# Editing a minibinder against a HigA antitoxin

The target is a HigA family addiction module antitoxin from Rosenbergiella epipactidis.

Target sequence: MSVMRNTPHPGRYIEEERAYLDISVQELANALGVPTIEITQLIEERISLTPDMARRLANVIGSTPEMWMRLNHSHRSKRT

Starting binder: SVNLSPEQQQAAEKLGITPEQQEALARVLKEEVGFSDEEANRAQRKMVVLQEAAGVSDREGRRRVYKKMGYSDEIAEKLLDAVS

In silico complex, binder last:
Amino acid sequence: MSVMRNTPHPGRYIEEERAYLDISVQELANALGVPTIEITQLIEERISLTPDMARRLANVIGSTPEMWMRLNHSHRSKRT
Amino acid sequence: SVNLSPEQQQAAEKLGITPEQQEALARVLKEEVGFSDEEANRAQRKMVVLQEAAGVSDREGRRRVYKKMGYSDEIAEKLLDAVS
Repeated sequence: MSVMRNTPHPGRYIEEERAYLDISVQELANALGVPTIEITQLIEERISLTPDMARRLANVIGSTPEMWMRLNHSHRSKRT
Repeated sequence: SVNLSPEQQQAAEKLGITPEQQEALARVLKEEVGFSDEEANRAQRKMVVLQEAAGVSDREGRRRVYKKMGYSDEIAEKLLDAVS
């Protein structure tokens, strides 16, 4: 039986969209109104996505806050 | 027109760009620069991100963004007029 596993961390989708739009990590972080380190840690899959960041991402790079939070939930969710 | 999500269009409106102005912007990109629908959409999405990143909503700030994206002075002026 196939299960919905191996959904990439939301950071992978953030990086894919950043590269598609051809913007820097710093430009993305500034547009989101967050420290650059937070975006770097998301892309490196070191932190979880928060509801606040999901809303910011939807406003700046698209999709919906619900989609972003769904990606976070579907990923293996062992976060400390 | 341009296929911005509702969230992206709301962000553009916070920057002072109405849906009607987004349509005018897309027309300049397609007619003057020769972009496809997809290329115009990508460019407009990038414009929103760069304007948010720079915290700009005035004409001179938008000019800087368009010039940073590589548009000529002539094209940048037409883009600025579209959102005036």

All structures and binding effects described here are computed predictions, not measurements.

## Q22→H

Q22, in the binder's second helix, had no consistent contact with the target. With histidine there, predicted affinity increased, and the variant became the parent sequence. H22 made no consistent contact either, while binder Q8 lost touch with target G62 and binder V49 with target V60. The contacts do not explain the gain.

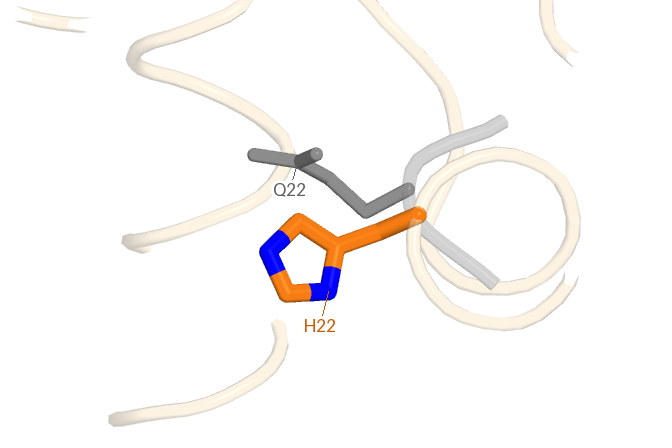
Close-up of Q22→H, with no target residue near enough to draw; close-ups show the old side chain in gray, the new one in orange and target residues in blue. Throughout, dashed lines are the polar contacts of just the one model drawn; only those that persist from model to model count as bonds in the text.

## E52→K

E52, in the binder's third helix, rested against target A31. The lysine variant came out ahead in the prediction and became the parent sequence. K52 kept A31 and also reached target N59 and V60, while binder R42 gained contact with target L21. Lysine's longer hydrocarbon stem probably suited this largely nonpolar patch, and its positive charge may have helped on a target face bearing several acidic residues.

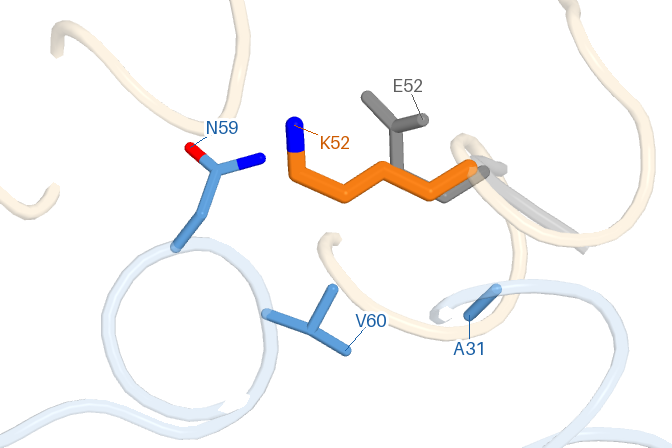
Close-up of E52→K with target A31, N59 and V60.

## E38→D + R42→D + R45→H

All three positions lay in the binder's third helix. E38 grazed target Y20, and R42 lay against Y20 and L21. R45 formed a salt bridge with target E17, touched L21 and hydrogen-bonded to the backbone of I61.

Predicted affinity decreased sharply, and no reliable complex emerged. Removing both arginines and adding negative charge near target E17 was a plausible cause, though no single edit could be blamed.

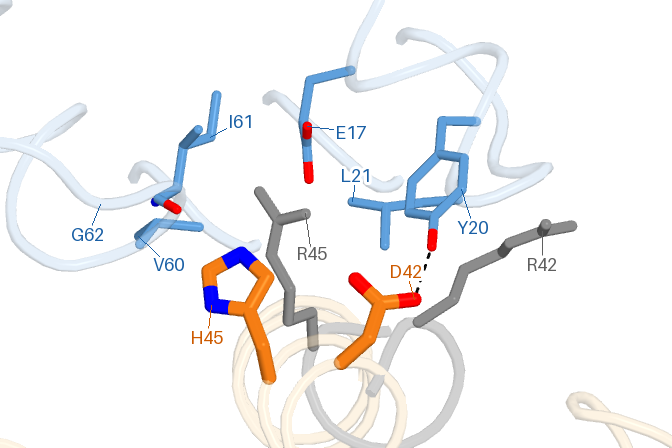
Close-up of R45→H and R42→D with target E17, Y20, L21, V60, I61 and G62.

## L50→H

Binder L50, also in the third helix, packed against target E27. Histidine made a much poorer predicted binder. H50 only brushed target I23 and E27, and binder R42 lost target L21. A flat, polar ring probably could not reproduce leucine's fit against the glutamate's hydrocarbon stem.

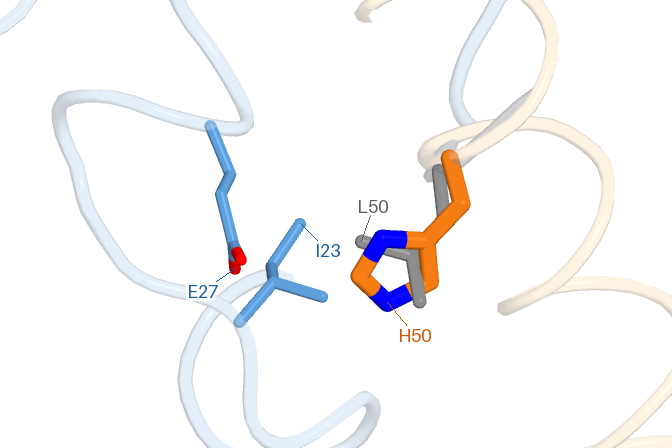
Close-up of L50→H with target I23 and E27.

## R42→M + A53→Y + K68→I

Binder R42 contacted target Y20 and L21, and binder A53 nestled against target E27, N30 and A31. K68, in the binder's fourth helix, formed a salt bridge with E27.

The variant fell far behind in the prediction, and its placement on the target was uncertain. Tyrosine may have crowded the space that alanine occupied, and isoleucine could not supply the salt bridge, but these effects were not separated.

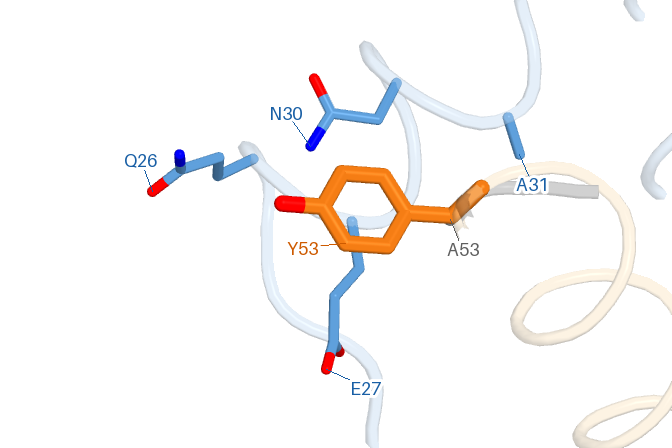
Close-up of A53→Y, laid onto the parent's pose, with target Q26, E27, N30 and A31.

## K14→M

K14, in the binder's first helix, touched target N59 and hydrogen-bonded to the backbone of A58. Methionine left predicted affinity essentially unchanged and was not adopted. M14 lay against target N59 and V60. Binder Q10 gained contact with target G62 and a hydrogen bond to the S63 backbone, and binder E38 settled against target Y20. These gains may have offset the lost hydrogen bond.

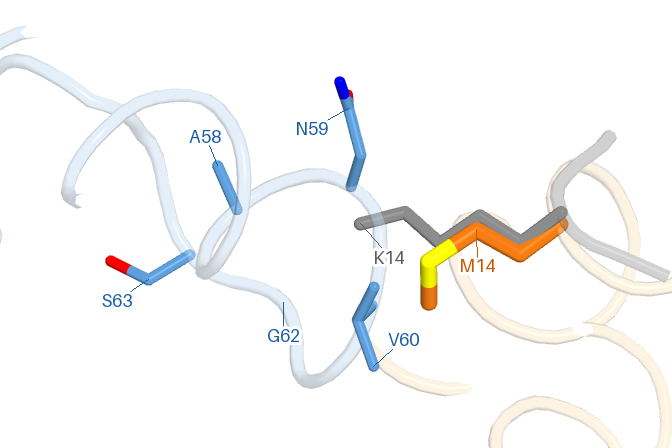
Close-up of K14→M with target A58, N59, V60, G62 and S63.

## K14→L

Leucine next replaced the same lysine, beside target A58 and N59. This variant came out level in the prediction, so the parent sequence stayed. L14 retained the N59 contact, and binder Q10 again bonded to the target's S63 backbone. Position 14 apparently did not require a positive charge.

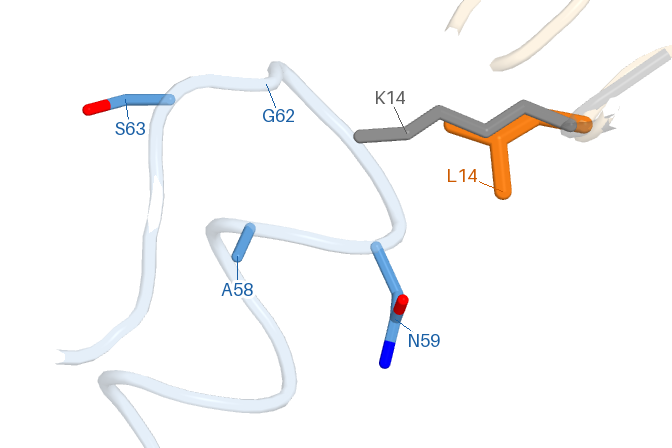
Close-up of K14→L with target A58, N59, G62 and S63.

## L50→F

Phenylalanine replaced the binder leucine that lay against target E27. The edit was predicted to weaken binding greatly. F50 touched target I23 and E27, and binder V48 gained target V60, but binder A53 lost E27. Together with the histidine result, this suggested that a rigid ring fitted poorly here, whether polar or hydrophobic.

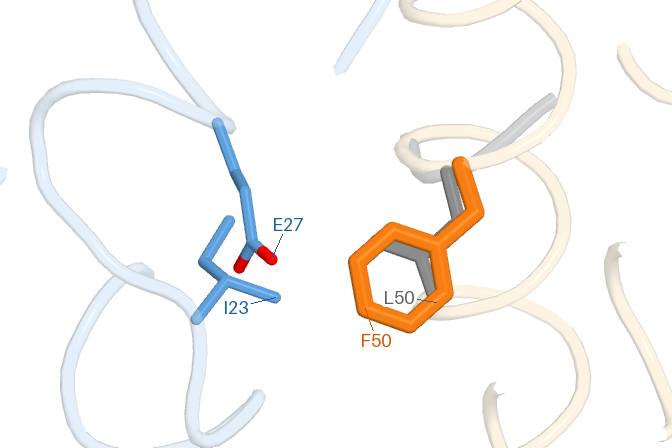
Close-up of L50→F with target I23 and E27.

## K52→D

Binder K52 spanned target A31, N59 and V60. With aspartate, predicted affinity decreased steeply. D52 reached only A31, and binder R42 lost target L21. Both acidic residues at position 52 had now fared worse than lysine, consistent with a preference for greater reach, positive charge or both.

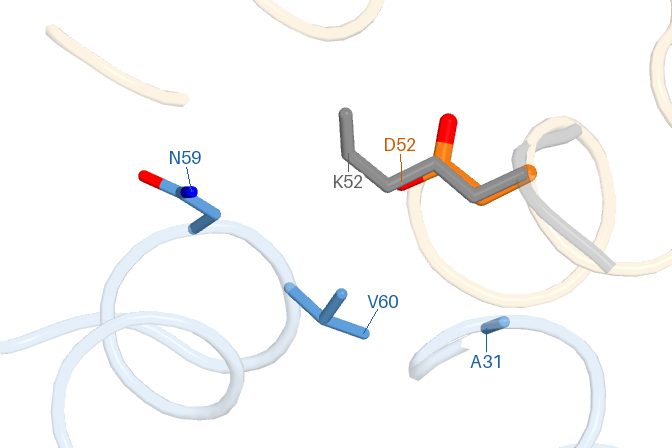
Close-up of K52→D with target A31, N59 and V60.

## Q10→F + T18→S + E38→V

Neither Q10, in the binder's first helix, nor T18, in a binder loop, contacted the target consistently. Binder E38 just grazed target Y20.

The variant was a better predicted binder, and all three edits entered the parent sequence. F10 lay across target N59, V60, I61 and G62, where a helix gave way to a loop, and binder K14 gained a hydrogen bond to N59. S18 made no lasting contact, and V38 still only grazed Y20. Burial of the aromatic ring was a likely contributor, although no variant isolated it.

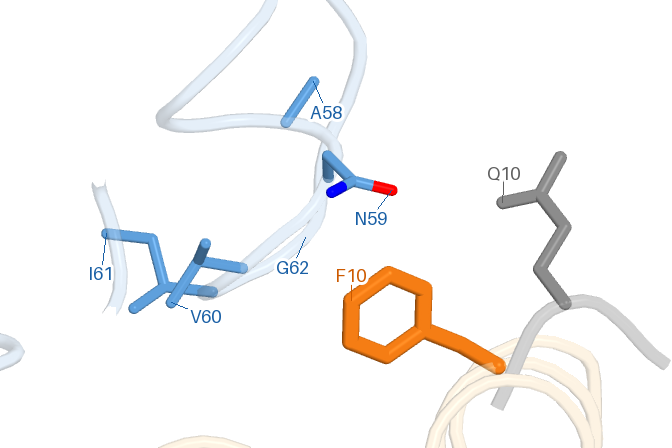
Close-up of Q10→F with target A58, N59, V60, I61 and G62.

## F10→M + R45→H + K52→H

Binder F10 covered target N59 through G62, R45 engaged target E17, L21 and the I61 backbone, and K52 now touched target A31 and V60. The combination came out far behind in the prediction, with no dependable binding arrangement. Shorter, mostly uncharged histidines probably substituted poorly for the long basic side chains, but the loss of the phenylalanine ring may also have mattered.

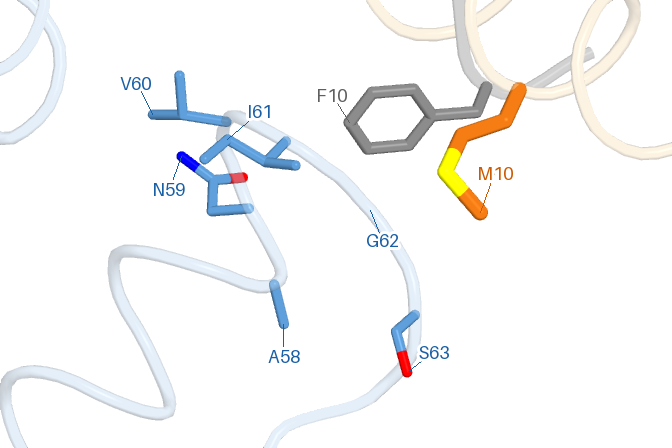
Close-up of F10→M with target A58, N59, V60, I61, G62 and S63.

## V49→Y

V49, in the binder's third helix, rested on target I23. Tyrosine was predicted to weaken binding and was not kept. Y49 hydrogen-bonded to target E17 and packed against E17, L21, I23, L28, V60 and I61, while binder R42 gained a hydrogen bond to the target's Y20 backbone. However, binder F10 lost target N59, and binder K46 lost its salt bridge with target D22. The bulky ring may have gained its contacts by displacing better ones nearby.

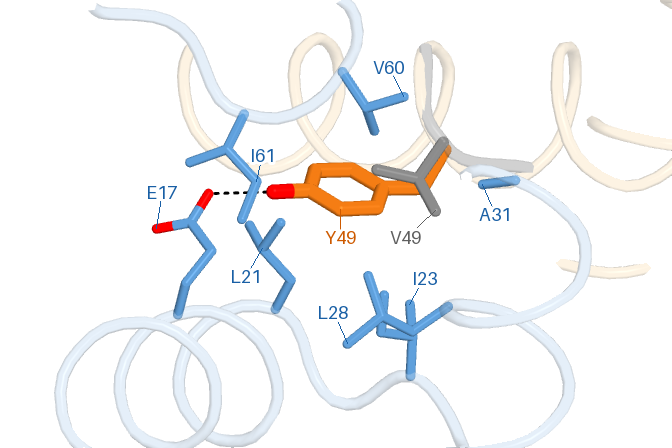
Close-up of V49→Y with target E17, L21, I23, L28, A31, V60 and I61.

## S1→P

S1, at the binder's amino terminus, had no regular contact with the target. Proline made no appreciable difference to predicted affinity, and serine was retained. P1 also stayed clear of the target, which probably explained the lack of effect.

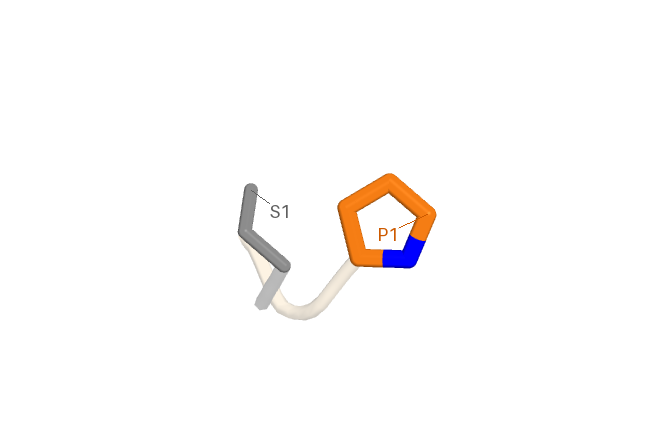
Close-up of S1→P, with no target residue near enough to draw.

## R42→M

Binder R42, lying against target Y20 and L21, was now edited alone. Predicted affinity decreased. M42 kept Y20 but lost L21, and binder A53 lost target E27. Arginine's reach or charge probably helped seat the helix. The drop was smaller than when this edit accompanied A53→Y + K68→I in an earlier parent, suggesting that those edits had added a cost.

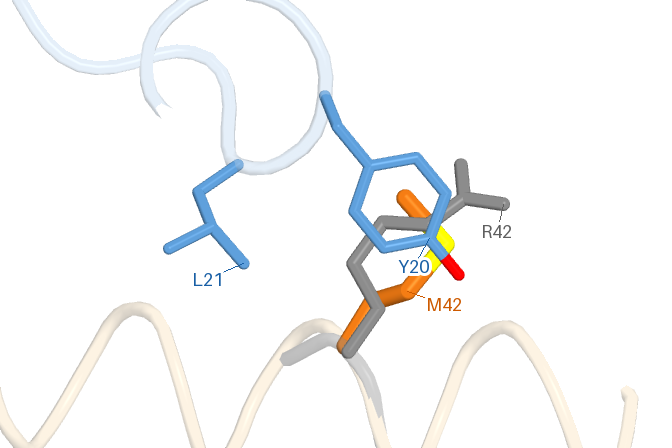
Close-up of R42→M with target Y20 and L21.

## V38→Y + V48→L + A53→I

In the binder's third helix, V38 lightly touched target Y20, V48 lightly touched target V60, and A53 fitted against target E27, N30 and A31. The variant was a far poorer predicted binder and could not be placed reliably. Every edit added bulk. Crowding by the branched isoleucine at position 53 was one possible cause, but the other edits could have contributed.

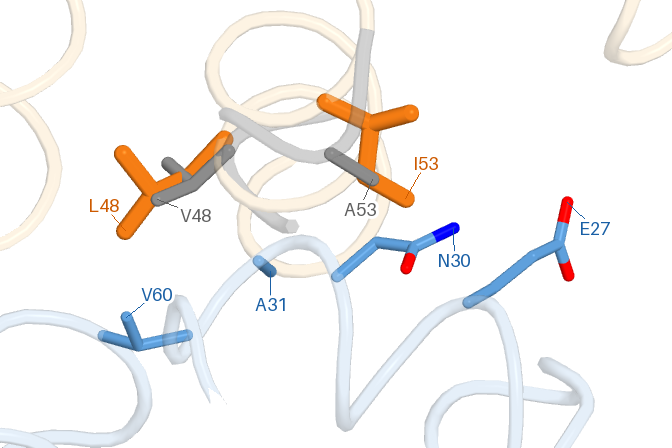
Close-up of A53→I and V48→L with target E27, N30, A31 and V60.

## F10→Y + R45→I + A53→M

Binder F10 lay over target N59 through G62, R45 bridged to target E17 while contacting L21 and I61, and A53 sat against target E27, N30 and A31. Together, the edits were predicted to weaken binding severely, and the modelled complex was unreliable. Isoleucine could not form arginine's polar bonds, and methionine may have been too large for position 53. The effect of tyrosine's hydroxyl remained unresolved.

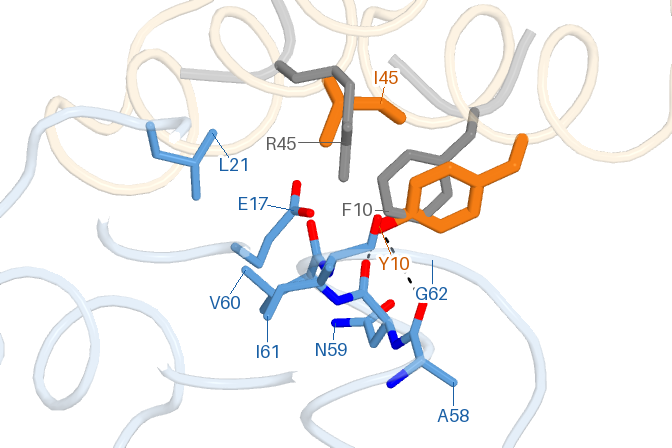
Close-up of F10→Y and R45→I with target E17, L21, A58, N59, V60, I61 and G62.

## K14→Y

In the current parent sequence, binder K14 touched and hydrogen-bonded to target N59. Tyrosine put the variant far behind in the prediction. Y14 made no persistent target contact, and binder F10 lost target I61. Methionine and leucine had been tolerated, albeit before F10 arrived, so the likelier problem was fitting a second ring one helical turn from F10.

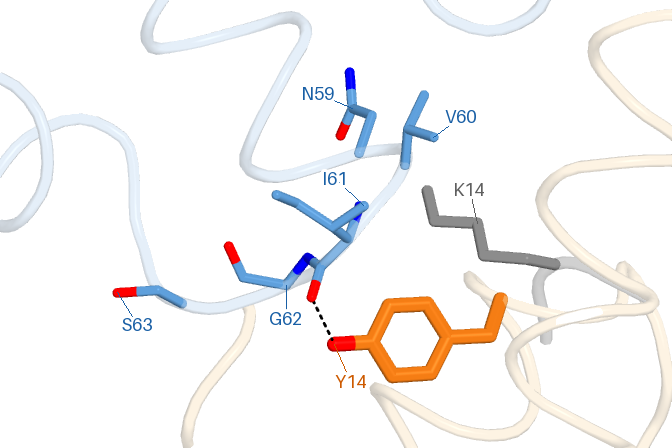
Close-up of K14→Y with target N59, V60, I61, G62 and S63.

## The design with Q10→F + T18→S + Q22→H + E38→V + E52→K

The best design carried these five edits. It was a far better predicted binder than the starting sequence, and its interface was modelled with confidence.

Final binder: SVNLSPEQQFAAEKLGISPEQHEALARVLKEEVGFSDVEANRAQRKMVVLQKAAGVSDREGRRRVYKKMGYSDEIAEKLLDAVS

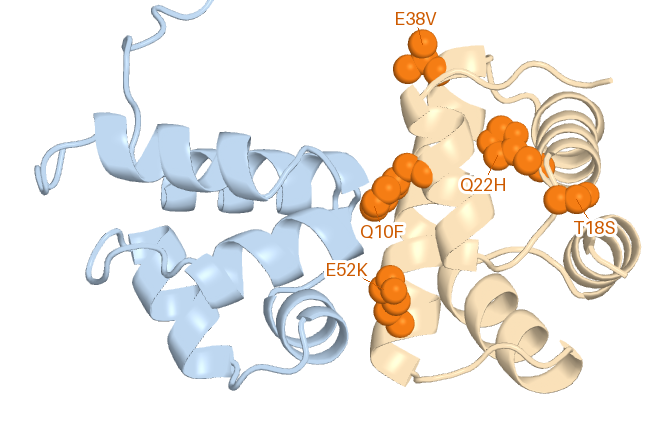
The final complex, with the target in pale blue, the binder in pale orange and side chains that differ from the start as orange spheres.

## What this target wants from a binder

The predictions favored an interface centered on the binder's third helix, with long, basic side chains: R42 against target Y20 and L21, R45 paired with target E17, K46 paired with target D22, and K52 against target A31 and V60. Binder K68 added a salt bridge to target E27 from the fourth helix. Single edits supported R42 and K52. R45 and K68 were changed only in combinations, and K46 was never edited.

Between these charges, the predictions favored modest aliphatic residues: binder V49 on target I23, L50 on target E27, and A53 against target E27, N30 and A31. In the first helix, the best design placed F10 over target N59 through G62 and K14 at N59, a position where methionine and leucine had also been tolerated.

The predictions argued against rings at binder positions 14, 49 and 50, and against an acid at 52. Replacing R45 or enlarging A53 always accompanied a large predicted loss, though only in combined edits. Extra contacts were no guarantee of higher predicted affinity, especially when neighboring contacts gave way.